Student: The target is the ABC protein of a nitrate ATP-binding cassette transporter from Cutibacterium, possibly just one domain, and the binder is a 92-residue minibinder.

Target: MLIQRANVTDIWFEDDEALVIVDDAIFRLSPLAVAIWDVLETPLEFDELGRELEALVGPPPDGTLTEALTSFVGTMTLNGILMKT

Starting design: SIKKVENKGITIQLVPGYKKLAARVMRLARERVKEIEKESGKKVPEKDVERVFFYSLLRVLESGKELSDEEIREVIEEVARENPELGKLINN

Structure prediction before any mutation:
């Protein structure tokens, strides 16, 4: 199963945040969501995404990257920012 | 740790016609930047124009209201004064 960027309507980046538009909804992306978006320049499997994200932001000090990644990918997919194929 | 930061994926209201709104905010931001350049005699880099646009649009969206051009100009002024580079030019 590959995870990839959805075909969002618009996106703007400043600092470590973004504003993304999906149809008529606007979302403010937190730094982790921006990092996930950035590493998905190409479609990746979940395990590949986890490795690339860890290389970019480092491992979390008090949790697993898997838990955070699952939560953010799930929320971003539910809202049409990412998609699974 | 990103885990310690709350997910601030705040949904900023549905905005039919957001492209027109974004274009309005950008136009008004560029107009204000041109005034600052004229008064200061200094060129403002495009990156700073984009920052003023981004944070102005964010505030306009978070207001939850349809703002007039004058109200949007007031938001832009606030954001420009808070920008480290533009704030220096305006206050001098």
């Amino acid at each position: 199963m590959l995870i990839q960027r959805a075909n969002v309507t618009d996106i703007w980046f400043e600092d470590d945040e973004a504003l993304v538009i999906v149809d008529d909804a606007i979302f403010r992306l937190s730094p982790l969501a921006v990092a996930i978006w950035d590493v998905l320049e190409t479609p990746l499997e979940f395990d590949e995404l986890g490795r690339e994200l860890e290389a970019l932001v480092g491992p979390p000090p008090d949790g697993t990257l898997t838990e955070a990644l699952t939560s953010f990918v799930g929320t971003m997919t539910l809202n049409g920012i990412l998609m699974k194929t | 740790s990103i885990k310690k930061v709350e997910n601030k994926g705040i949904t900023i209201q549905l905005v039919p016609g957001y492209k027109k709104l974004a274009a309005r905010v950008m136009r008004l931001a560029r107009e204000r930047v041109k005034e600052i350049e004229k008064e200061s005699g200094k060129k403002v880099p495009e990156k700073d124009v984009e920052r003023v646009f981004f944070y102005s649009l964010l505030r306009v969206l978070e207001s939850g209201k349809e703002l007039s051009d004058e109200e949007i100009r007031e938001v832009i002024e606030e954001v420009a004064r808070e920008n480290p580079e533009l704030g220096k030019l305006i206050n001098n």

How does the binder sit?

Tutor: All structures and outcomes here come from computational prediction, without experimental confirmation. The binder leans mainly on its second helix. Its Phe53 and Phe54 meet target Trp12, with Phe54 also reaching target Leu19, while its Leu61 rests against target Ile26. Binder Arg51 forms salt bridges with target Glu14 and Asp15, as binder Glu62 does with target Arg28.

Student: What does L61R do in that helix?

Tutor: It is predicted to impair binding. Leu61 covers target Ile26, whereas the arginine design cannot be placed reliably. A charged side chain probably suits this hydrophobic spot badly.

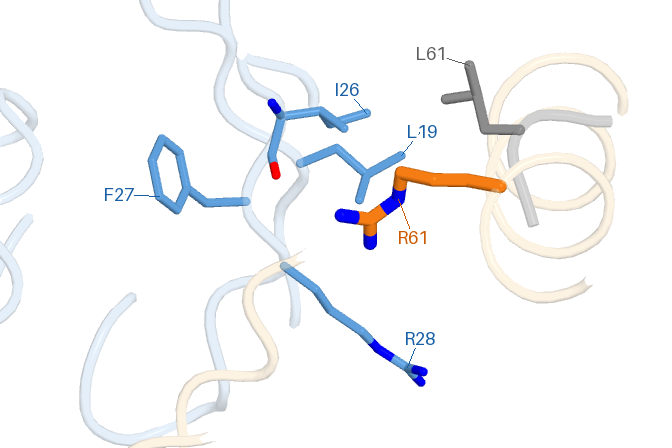
L61R near target Leu19, Ile26 and Arg28, with the old side chain gray, the new one orange and target residues blue. Here and below, any dashes link polar atoms that lie close in one sampled model; the discussion ignores those that don't recur across predictions.

Student: And R51V/F54N?

Tutor: That design is a poorer predicted binder, with an uncertain position on the target. It removes both the charge paired with target Glu14 and Asp15 and the ring against target Trp12 and Leu19. Their effects cannot be separated here.

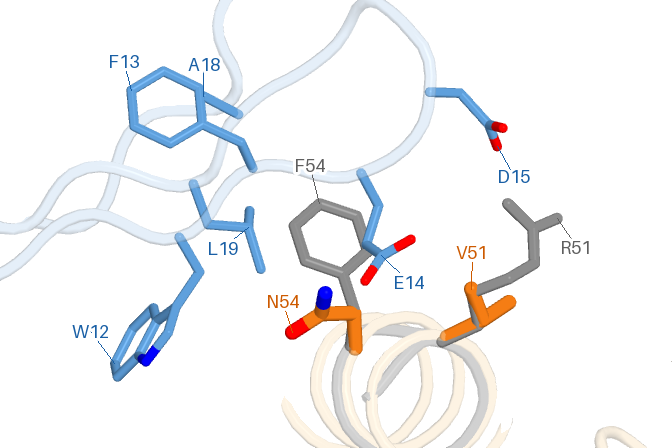
R51V/F54N laid onto the parent's pose, near target Trp12, Glu14, Asp15 and Leu19.

Student: What about I2V/L58K?

Tutor: Predicted affinity is lower, so the starting design remains the parent. Binder Ile2, in a loop, only grazes the target, while Leu58 in the second helix lies against target Arg28. Lysine might be repelled there in this parent, but no dependable pose emerges, and neither mutation is isolated.

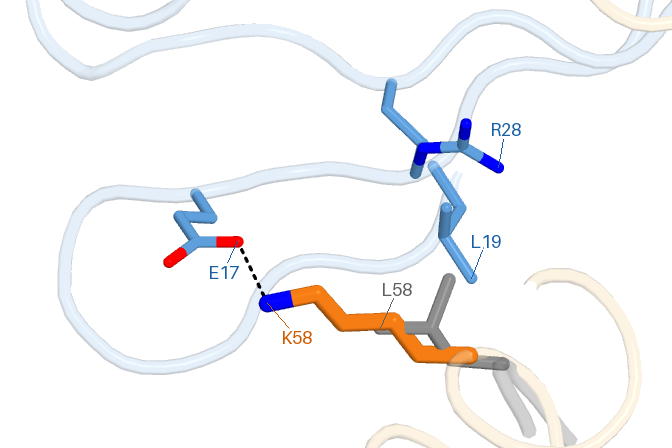
L58K beside target Glu17, Leu19 and Arg28.

Student: How does I10L/Q13Y, in the second strand, fare?

Tutor: It is a far better predicted binder and becomes the parent. Both old residues only brush the target. Now the pose shifts: Leu10 nestles among target Leu29, Thr75, Met76 and Ile81, and Tyr13 lies against target Ile26. Backbone hydrogen bonds join binder Tyr13 and Gly9 to target Ile26 and Ser30, respectively. Strand pairing and hydrophobic burial plausibly explain the gain, which belongs to the two mutations together.

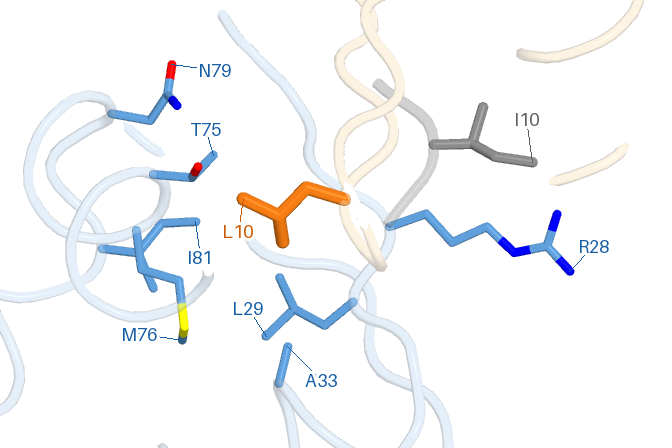
I10L, with the old binder laid onto the new pose, near target Leu29, Thr75, Met76 and Ile81.

Student: And I12K, on the same strand?

Tutor: The modelled interface improves, and the mutation is kept. Isoleucine contacts target Phe27; lysine spans both Phe27 and Ala25, perhaps because its long hydrocarbon stem can lie across them with the charge exposed. Binder Leu14 loses its contact with that alanine, while binder Leu58 gains target Leu19.

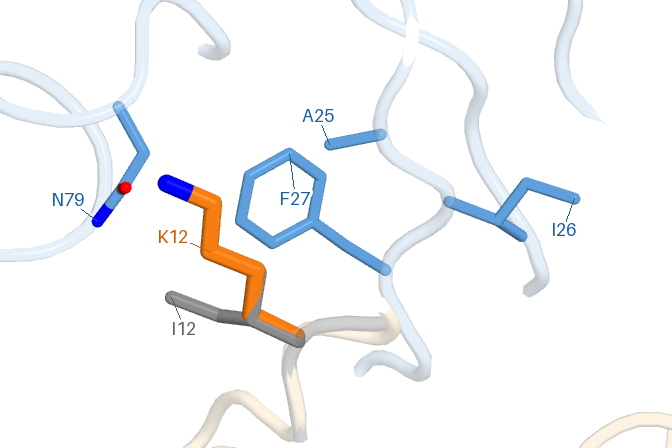
I12K beside target Ala25, Ile26 and Phe27.

Student: What happens with Y18P in the first helix?

Tutor: Predicted affinity is higher, making this the new parent. Tyrosine has no consistent partner, but proline fits against target Ile21, Asp24 and Ile26. Binder Val15 gains a backbone hydrogen bond to target Asp24, and binder Val15 and Leu57 both reach target Ile26. A compact residue may allow a closer approach, although binder Glu62 loses its salt bridge.

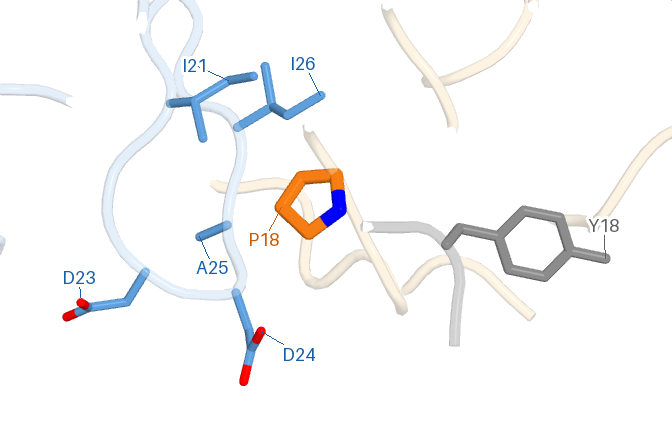
Y18P, with the old binder laid onto the new pose, near target Ile21, Asp24 and Ile26.

Student: What does E62Q do?

Tutor: Predicted affinity is about the same, and the parent stays. Either side chain only skims target Arg28 from the second helix, so the charge seems to matter little in this pose.

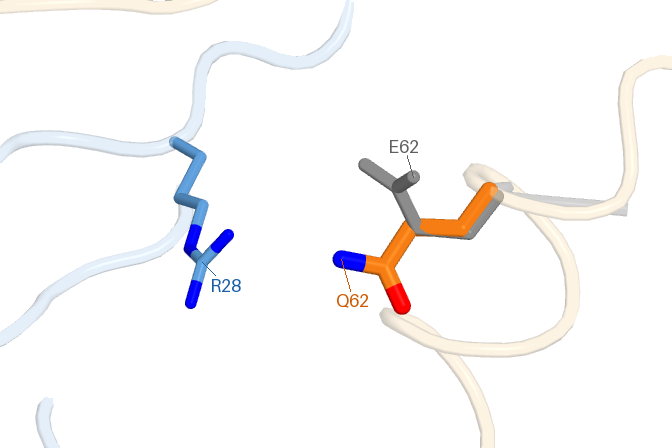
E62Q beside target Arg28.

Student: And T11I/R51K?

Tutor: The modelled interface holds level, so neither is kept. Binder Ile11 preserves threonine's backbone hydrogen bond with target Arg28 and adds packing there. Binder Lys51 still touches target Glu14 but lacks arginine's salt bridges and backbone hydrogen bond. The changes may cancel, or both may be minor.

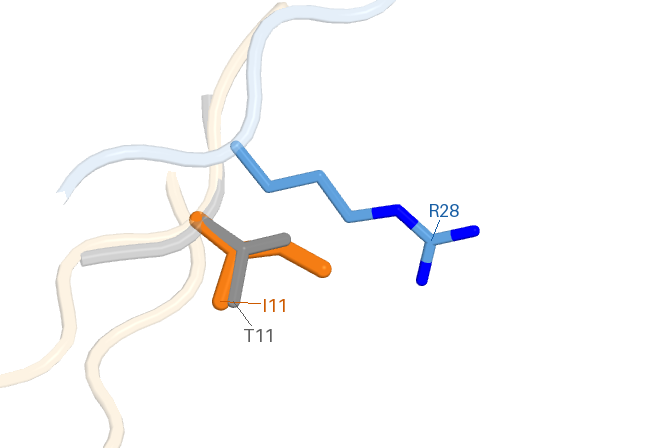
T11I beside target Arg28.

Student: How about L57V in the second helix?

Tutor: It is a comparable predicted binder and is not adopted. Leucine reaches target Leu19 and Ile26, the shorter valine only Leu19. Other binder residues around that isoleucine may make up for the loss.

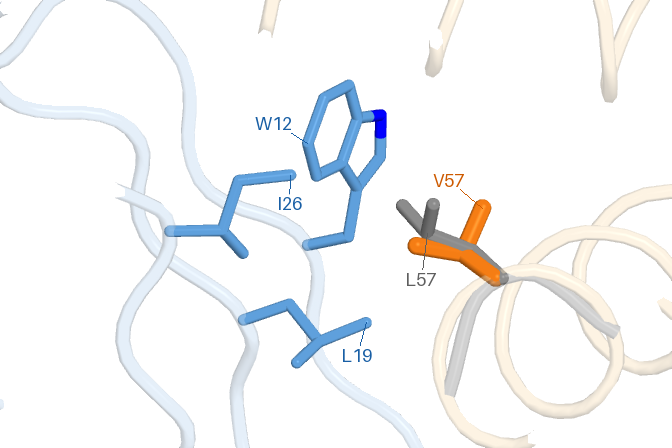
L57V near target Trp12, Leu19 and Ile26.

Student: What comes of Y13E/E50T?

Tutor: The modelled interface deteriorates. Binder Glu13 keeps the backbone bond to target Ile26 but loses tyrosine's packing, and binder Asn7 leaves target Thr75. Binder Thr50 removes a like charge near target Glu14, which ought to help, so I suspect position 13, though the pair cannot prove it.

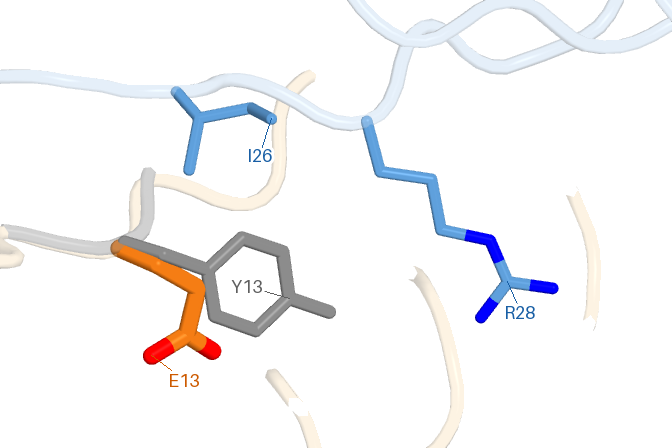
Y13E beside target Ile26 and Arg28.

Student: And F54L alone?

Tutor: It is predicted to impair binding. Phenylalanine spreads across target Trp12, Phe13, Glu14, Glu17, Ala18 and Leu19, whereas leucine retains only Trp12. Hydrophobicity alone appears insufficient: this patch seems to need the broad aromatic ring. The parent keeps Phe54.

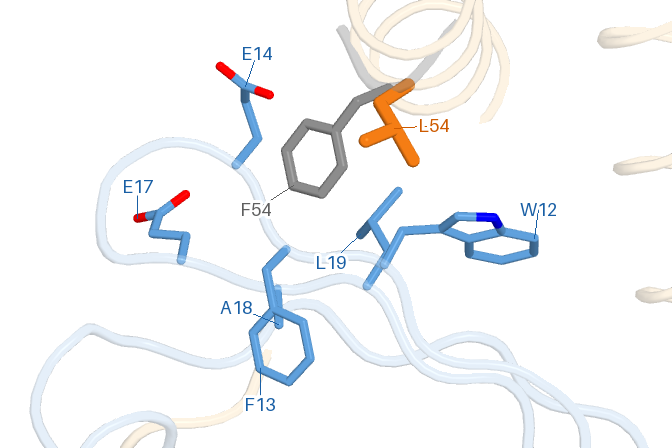
F54L among target Trp12, Phe13, Glu14, Glu17, Ala18 and Leu19.

Student: What about K19S in the first helix?

Tutor: Predicted binding is essentially unchanged. Lysine rests against target Thr9, while the small serine hardly reaches it, suggesting a dispensable contact.

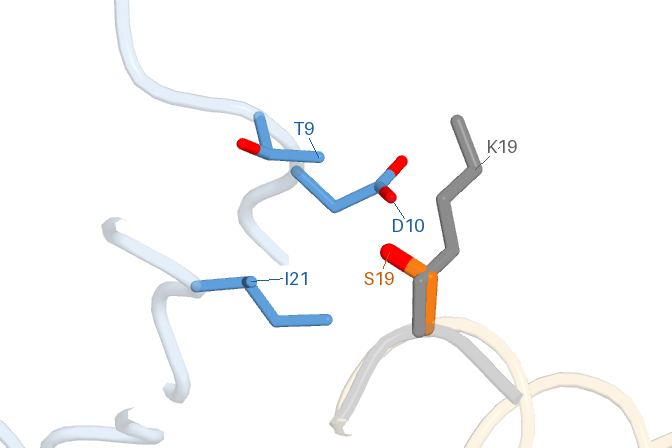
K19S near target Thr9, Asp10 and Ile21.

Student: And K19L?

Tutor: Again predicted affinity holds steady, so Lys19 stays. Leucine keeps target Thr9 and adds target Ile21, while binder Asn7 loses target Thr75. Position 19 apparently accepts quite different chemistries.

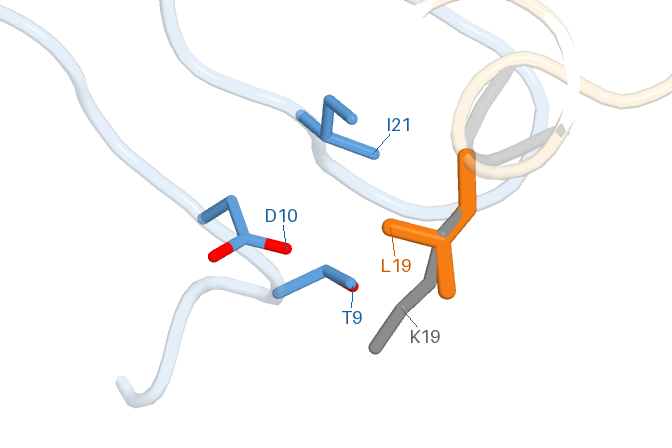
K19L near target Thr9, Asp10 and Ile21.

Student: How does L14K fare in the second strand?

Tutor: It makes no appreciable difference to predicted binding and is left out. Both residues sit at the fringe of target Asp24 and Ala25, where a charge can probably remain in water.

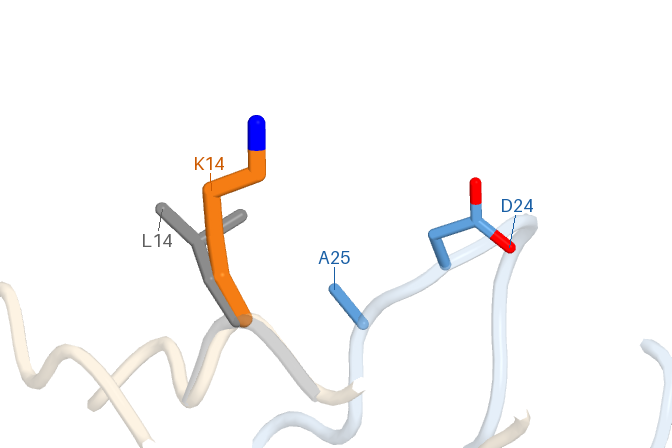
L14K beside target Asp24 and Ala25.

Student: What does Y13F/L58K do?

Tutor: As a predicted binder it matches the parent, which stays. Binder Phe13 keeps the backbone bond and packing with target Ile26, so tyrosine's hydroxyl looks unnecessary. Binder Lys58 trades packing against target Leu19 and Arg28 for a salt bridge with target Glu17, which may offset the nearby arginine's like charge. L58K is therefore tolerated in this setting, despite the I2V/L58K result.

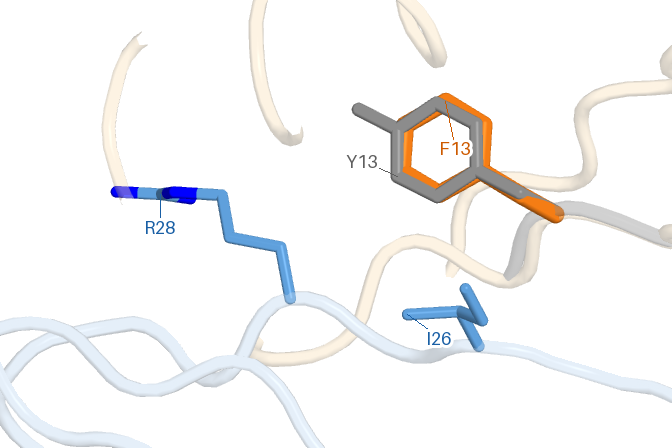
Y13F beside target Ile26 and Arg28.

Student: And K8F, in the loop between the strands?

Tutor: The modelled interface is neither better nor worse, so Lys8 remains. Lysine makes glancing contact with target Ser71 and Phe72; phenylalanine settles against target Ser71 and Thr75. The contacts don't explain why that brings no gain.

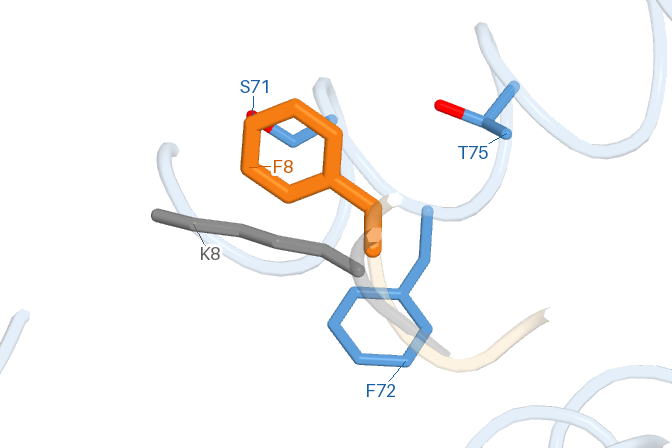
K8F near target Ser71, Phe72 and Thr75.

Student: What about P18A/Y55R?

Tutor: Predicted affinity is similar, and neither is carried forward. Binder Ala18 keeps target Asp24 and Ile26 but loses Ile21. In the second helix, Arg55 replaces tyrosine's packing against target Glu14 and hydrogen bond to Asp15 with salt bridges to target Asp15 and Glu17, while approaching target Arg28. Alanine may be an adequate compact substitute, or gains and losses may balance.

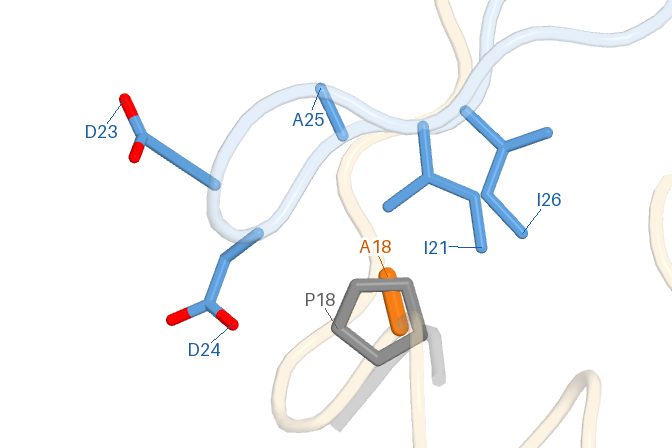
P18A near target Ile21, Asp24 and Ile26.

Student: Which design is best overall?

Tutor: The one carrying I10L/I12K/Q13Y/Y18P, a far better predicted binder than the start, with a confidently modelled interface.

Its sequence: SIKKVENKGLTKYLVPGPKKLAARVMRLARERVKEIEKESGKKVPEKDVERVFFYSLLRVLESGKELSDEEIREVIEEVARENPELGKLINN

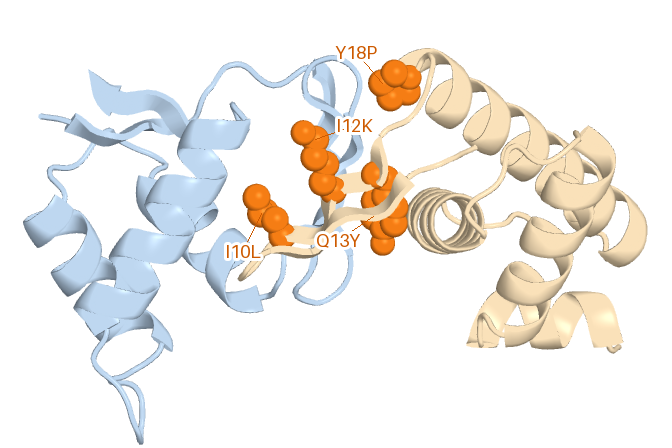
The whole final complex, with the target pale blue, the binder pale orange and side chains that differ from the start as orange spheres.

Student: So what does this target want from a binder?

Tutor: The predictions favor an extended stretch whose backbone, at binder positions 9, 11, 13 and 15, pairs with target Ser30, Arg28, Ile26 and Asp24. Along it, they favor leucine at 10 in the hydrophobic patch by target Leu29 and Met76, a long side chain such as lysine at 12 over target Phe27, and an aromatic ring at 13. A compact residue at 18 and leucine at 61 help surround target Ile26, while phenylalanine at 54 covers the surface around target Trp12 and Leu19.

Binder positions 8, 14, 19, 57 and 62 tolerate the substitutions tried, and extra contacts or salt bridges need not raise predicted affinity. The predictions argue against shrinking Phe54 or putting arginine at 61 and, less certainly, against replacing the ring at 13 with an acidic side chain.